# Exploring a nanobody interface with a UPF0235 protein

The starting design was a nanobody whose CDR2 and CDR3 loops rested against the UPF0235 protein ENT25_14360, from a Desulfobacterales bacterium. All structures and outcomes here were computed rather than measured, and remain unverified predictions.

Target sequence: METEALIRVKVTPRSSKNRIAGKEKGVYRVKVTSAPVEGKANDALIALLAEELGVPKRDIEVVSGKTGRLKRVRIRGMSEVAVTQVLDAKSQEQKARS

Starting nanobody: QVQLVESGGGLVQAGGSLRLSCAASERLSSGGAMGWFRQAPGKEREFVAAIRGSGALTDYADSVKGRFTISRDNNKNTISLQMNSLKPEDTAVYYCAAKKYWSYLRDKDDVDHWGQGTQVTVSS

Numbering ran sequentially along each chain, without an antibody scheme. In CDR2, the binder's Arg52 hydrogen-bonded to the backbone of target Glu52 and Leu53, at the end of a helix, while the binder's Leu57 touched Ala82 on another target helix.

CDR3 covered the neighboring target loops. Its Tyr101 lay over target Gly54, Val55 and Pro56, and its Trp102 rested on target Met78, bonding backbone to backbone with target Gly54. The binder's Ser103 touched target Val55 and Gly77, and its Tyr104 lay along target Arg76 and Gly77, sharing a backbone hydrogen bond with the latter.

Each candidate was made from, and compared with, the best design so far, called the parent sequence.

## CDR3 and the target loops

Versus the starting design, S29T/S54N/S103N was probably the stronger binder, and it became the parent sequence. Binder positions 29 and 54 made no lasting target contact before or after. The binder's Asn103 kept serine's contacts and added hydrogen bonds to target Asp59 and the Arg76 backbone. The amide's longer reach may have helped, although no replacement was isolated.

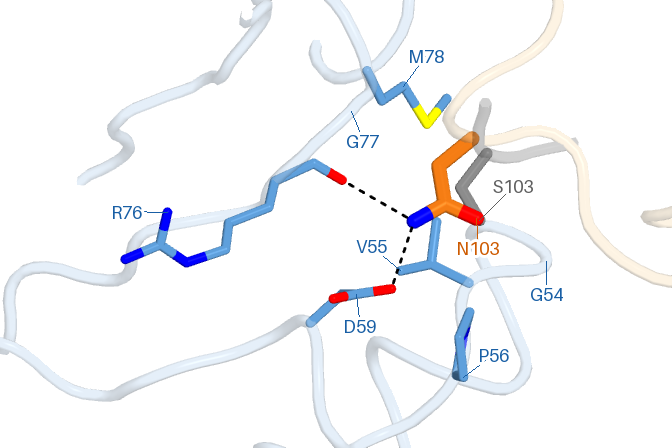
S103N near target Val55, Asp59, Arg76 and Gly77, with the old side chain gray, the new one orange and target residues blue. In every panel, a dashed line is a polar contact in that particular model; the text follows the consensus of the predictions, so the two can differ.

G31H/N103F/Y104E appeared severely detrimental to predicted binding and was dropped. The candidate could not be placed reliably on the target. Phenylalanine could not supply the side-chain hydrogen bonds of binder Asn103, glutamate replaced an aromatic contact with a charge, and histidine added bulk where CDR1 grazed target Leu53 and Gly54. Any of these could have been responsible.

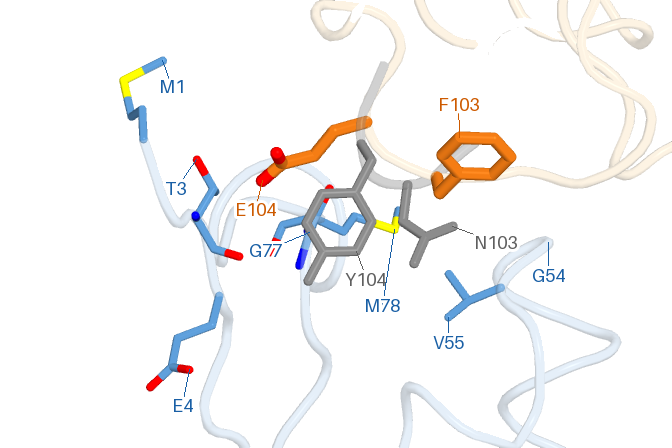
N103F/Y104E overlaid on the earlier pose, near target Val55, Gly77 and Met78.

The W102Y/N103L variant probably bound the target far worse and was set aside, again without a dependable pose. Tyrosine offered a smaller ring than the tryptophan covering target Met78, and leucine, though close to asparagine in size, could not hydrogen-bond to target Asp59.

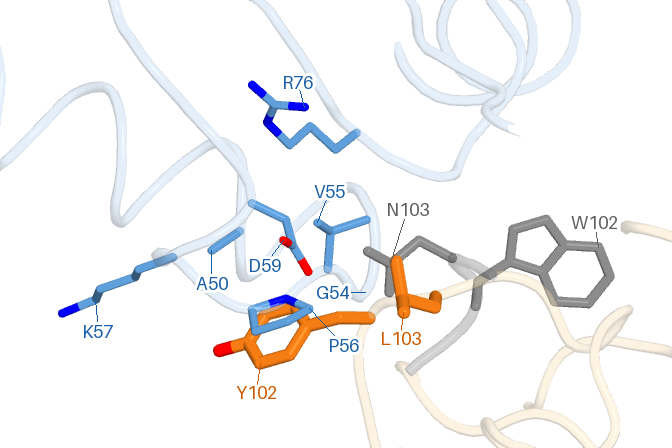
W102Y/N103L overlaid on the earlier pose, near target Gly54, Val55 and Asp59.

With L57H/N103Q/Y104M, computed binding came out much weaker than for the parent sequence, which was retained. No convincing complex emerged. Histidine brought polarity where the binder's Leu57 had touched target Ala82 and Gln85, glutamine lengthened the amide at binder position 103, and methionine removed the ring beside target Arg76. Their effects could not be separated.

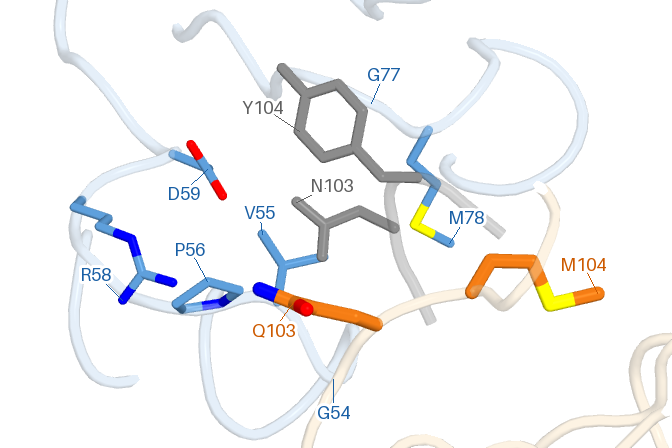
N103Q/Y104M overlaid on the earlier pose, near target Val55, Asp59 and Gly77.

## CDR1 and CDR2 at the helix end

Versus the parent sequence, R52Q was probably the stronger binder and was carried forward. The binder's Gln52 kept arginine's hydrogen bond to the target Leu53 backbone but lost the one to target Glu52. Meanwhile, binder Ser30 gained a hydrogen bond to target Glu52, binder Gly31 to the target Glu51 backbone, and binder Asn54 to the target Glu52 backbone. The binder's Asn103 let go of target Val55, Asp59 and Arg76.

Helix ends expose backbone groups that lack partners, and the shorter glutamine plausibly let the neighboring binder residues reach them.

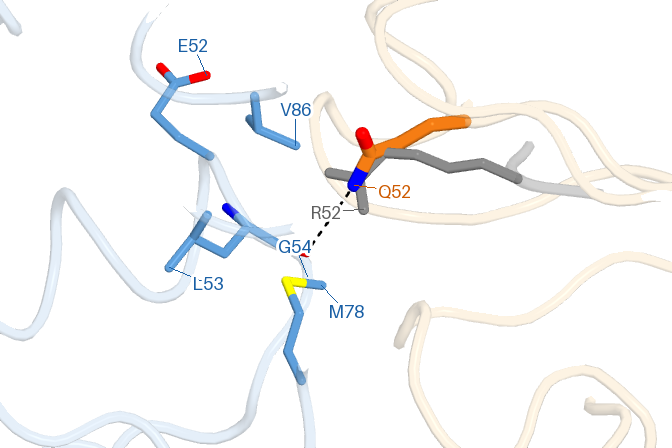
R52Q beside target Glu52, Leu53 and Gly54.

T29S/Q52R/N103S appeared strongly detrimental to predicted binding and was discarded. These reversions restored the binder's Arg52 bond to target Glu52 and its Tyr104 contacts with target Arg76 and Gly77, but erased the bonds from binder Ser30, Gly31 and Asn54. Binder positions 29 and 103 had been only lightly engaged. The result fitted the preceding preference for glutamine, without isolating it.

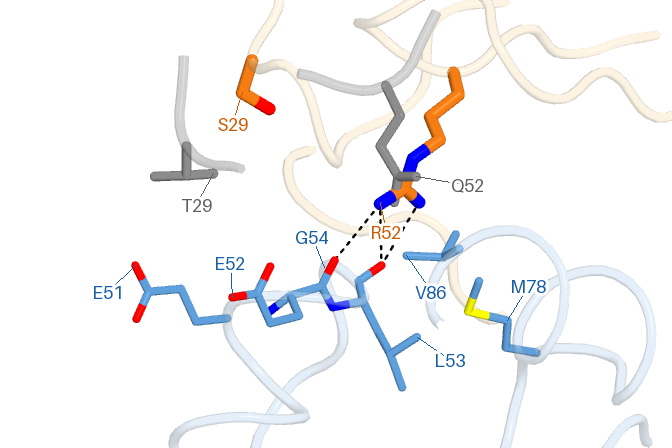
T29S/Q52R near target Glu51, Glu52 and Leu53.

The G32D variant probably bound far worse and was not kept. The binder's Gly32 had only brushed target Gly54, yet aspartate left no trustworthy pose. That slight contact explained little; CDR1 may have needed glycine's flexibility or lacked room for a charged side chain.

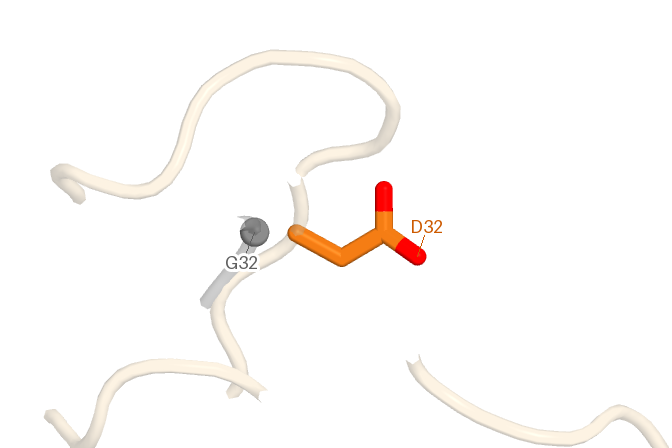
G32D overlaid on the earlier pose, with no target residue near enough to draw.

With S30K/L57I/Y101R, modelled binding came out far weaker, and the parent sequence stood. The complex was too uncertain to assign contacts. Lysine replaced the small hydroxyl bonded to target Glu52, isoleucine reshaped the side chain against target Ala82, Gln85 and Val86, and arginine removed the ring over target Gly54 to Pro56. Positive charge near the target's glutamates did not rescue this combination.

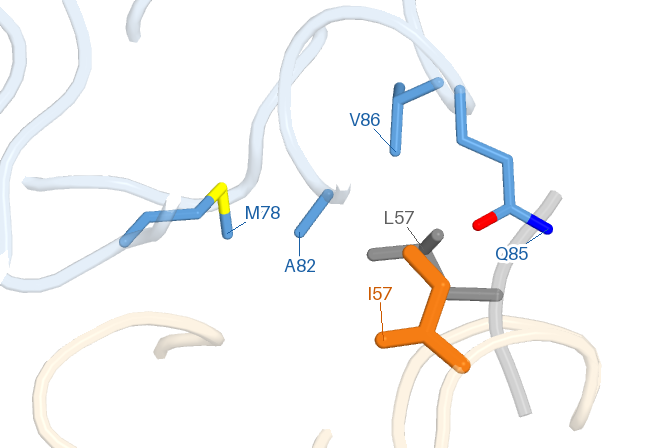
L57I beside target Ala82, Gln85 and Val86.

Versus the parent sequence, S30T/Y101R was probably a much weaker binder and was dropped. The binder's Thr30 still touched target Glu52 but lost serine's hydrogen bond to it and the contact with target Glu51. The binder's Arg101 reached only target Pro56, abandoning Gly54 and Val55. A flat ring likely suited that nonpolar stretch better, though either loss could have mattered.

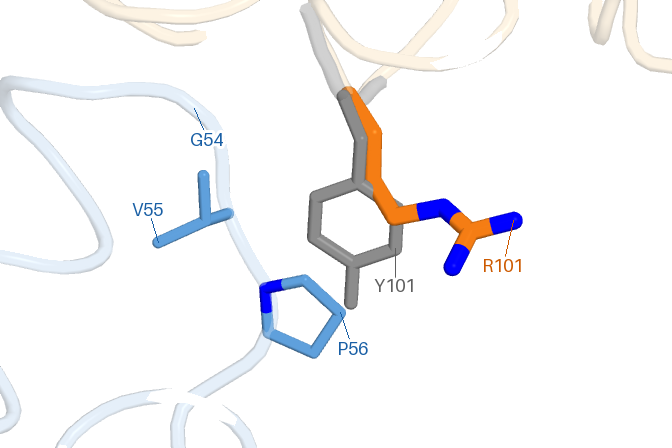
Y101R beside target Gly54, Val55 and Pro56.

G31F/Q52W appeared highly detrimental to predicted binding and went no further. No reliable pose remained. Binder Gly31 and Gln52 had bonded to the backbone of target Glu51 and Leu53, respectively, and large rings probably obstructed that close approach.

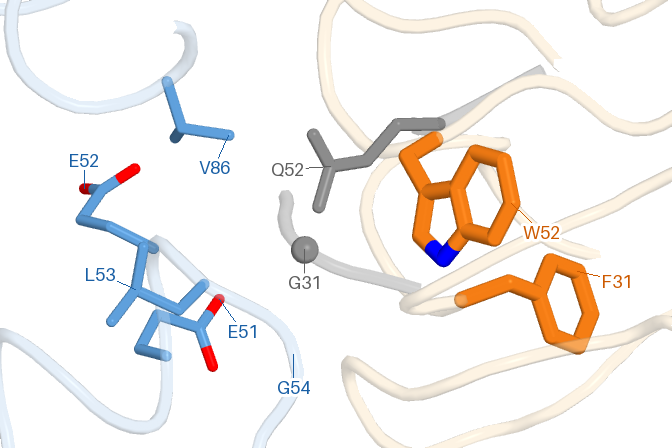
G31F/Q52W overlaid on the earlier pose, near target Glu51, Glu52 and Leu53.

The N54D variant probably bound the target worse and was not adopted. The binder's Asp54 lost asparagine's bond to the target Glu52 backbone. The CDR1 hydrogen bonds and the contact of binder Ala56 with target Val86 also went, while binder Asn103 regained its earlier partners. Aspartate's side chain cannot donate a hydrogen bond to a carbonyl, and the target's glutamates may have repelled it.

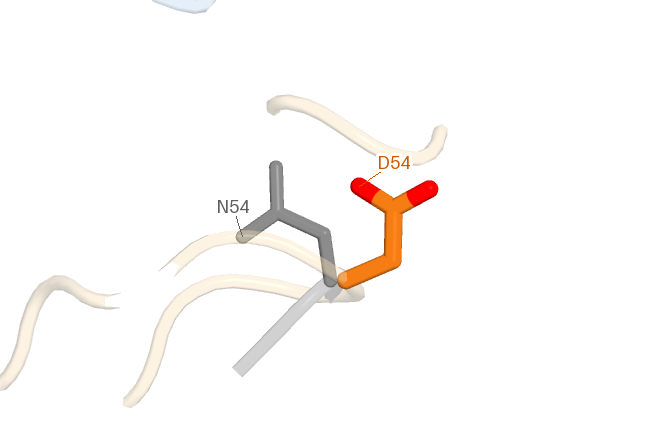
N54D with the old binder overlaid on the new pose and no target residue near enough to draw.

## The rim and the central contacts

With D110K, computed binding came out stronger than for the parent sequence, and the replacement was kept. Neither residue at this CDR3 position held a target contact. The binder's Asn103 re-engaged target Val55, Asp59 and Arg76, while binder Ser30, Gly31 and Asn54 lost their hydrogen bonds. A similar exchange had accompanied the decline with N54D, so these contacts did not explain the gain. Altered charge or loop shape may have contributed.

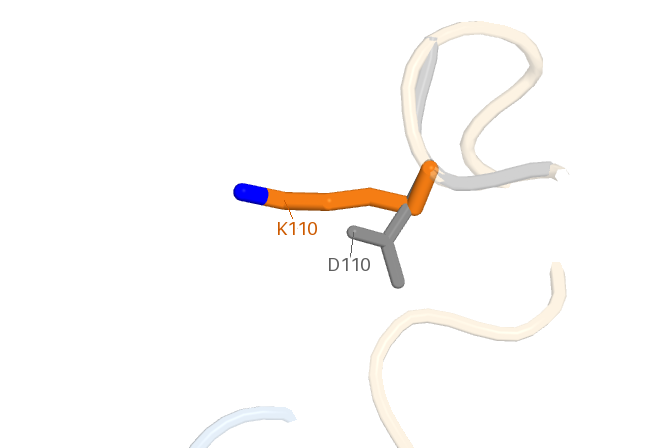
D110K with the old binder overlaid on the new pose and no target residue within drawing range.

Versus the parent sequence, A56V was probably an equally good binder and was not retained. In CDR2, alanine had merely grazed target Gln85, whereas valine rested against target Gln85 and Val86 and made a backbone hydrogen bond to Gln85. Extra contact alone brought no predicted advantage.

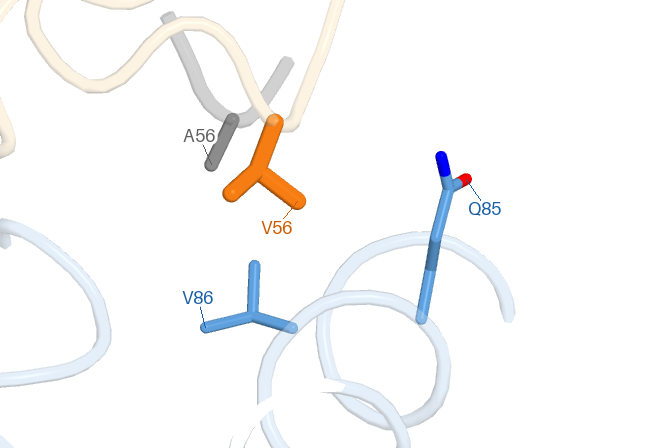
A56V beside target Gln85 and Val86.

D109N appeared inconsequential for predicted binding, leaving the parent sequence unchanged. This CDR3 position stayed clear of the target in both forms, suggesting that removing negative charge was not helpful everywhere.

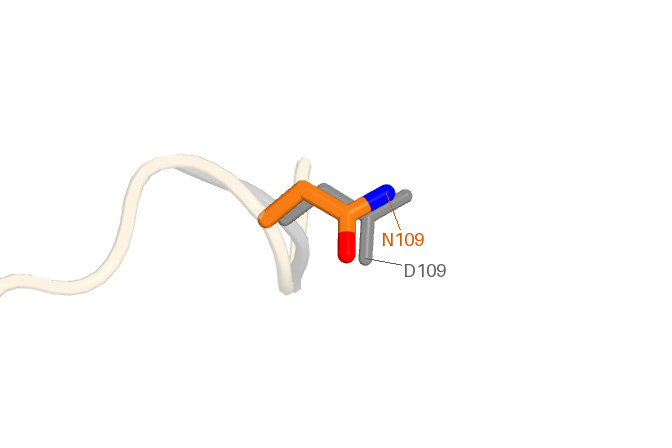
D109N, with no target residue near enough to draw.

The L57F/W102N/N103F variant probably bound far worse and was discarded, lacking a credible pose. It enlarged the binder's contact with target Gln85 and Val86, removed the ring on target Met78, and eliminated the amide bonded to target Asp59. No single cause could be assigned.

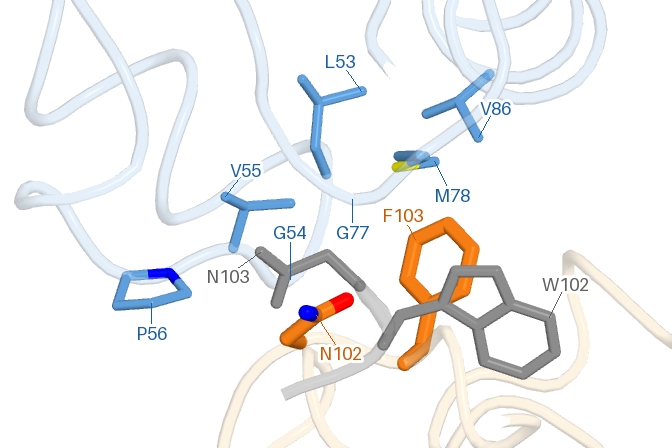
W102N/N103F overlaid on the earlier pose, near target Gly54, Val55, Gly77 and Met78.

With A56V/D112E, modelled binding came out stronger, and this candidate became the parent sequence. The binder's Val56 now spanned target Gln85, Val86 and Ala89, while CDR3 position 112 remained out of contact. The bonds from binder Ser30, Gly31 and Asn54 returned as Asn103 withdrew. Because A56V alone had been neutral, D112E probably contributed indirectly, by itself or together with valine.

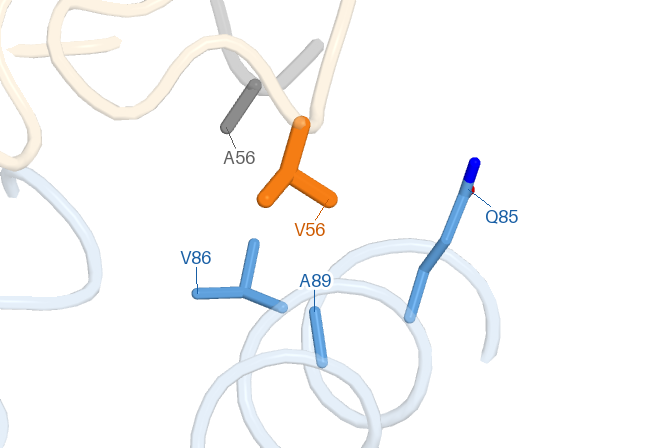
A56V against target Gln85, Val86 and Ala89.

Versus the parent sequence, Q52L/N103S was probably a far weaker binder and was rejected. Its position on the target was unresolved. Leucine could not reproduce glutamine's side-chain bond to target Leu53, whereas binder Asn103 had only skimmed target Pro56 and Gly77. That made Q52L the likelier cause, though it was not tested alone.

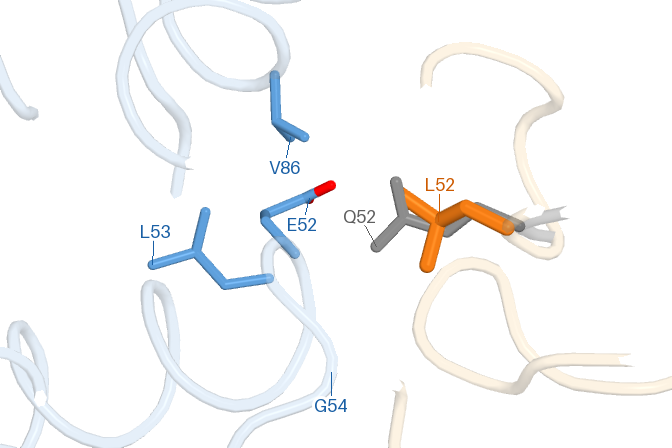
Q52L beside target Glu52, Leu53 and Gly54.

## The interface as a whole

The best design carried S29T/R52Q/S54N/A56V/S103N/D110K/D112E. It was predicted to bind far better than the starting design, with a confidently modelled interface.

Final nanobody: QVQLVESGGGLVQAGGSLRLSCAASERLTSGGAMGWFRQAPGKEREFVAAIQGNGVLTDYADSVKGRFTISRDNNKNTISLQMNSLKPEDTAVYYCAAKKYWNYLRDKDKVEHWGQGTQVTVSS

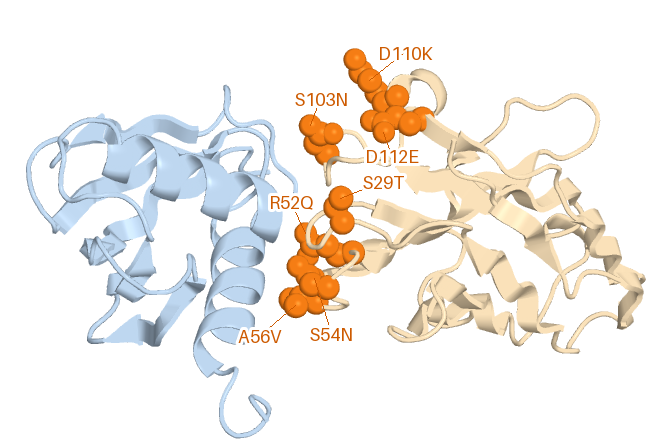
The final complex, with the target pale blue, the binder pale orange and side chains differing from the start as orange spheres.

The predictions favored small or polar binder residues around target Glu51 to Leu53: Ser30, Gly31 and the amides Gln52 and Asn54. They favored aliphatic binder residues, Val56 and Leu57, along the target helix from Ala82 to Ala89. The binder's aromatic Tyr101 and Trp102 covered target Gly54 to Pro56 and Met78. Its Asn103 persisted in every improved design despite shifting contacts, and its Lys110 and Glu112 accompanied gains without touching the target.

The clearest things to avoid were aspartate at binder positions 32 and 54, and arginine in place of Gln52. Less certainly, since the replacements came in groups, the predictions disfavored bulk at binder positions 30 and 31, hydrophobic side chains at 52 and 103, and replacing Leu57 or the CDR3 aromatic residues at 101, 102 and 104.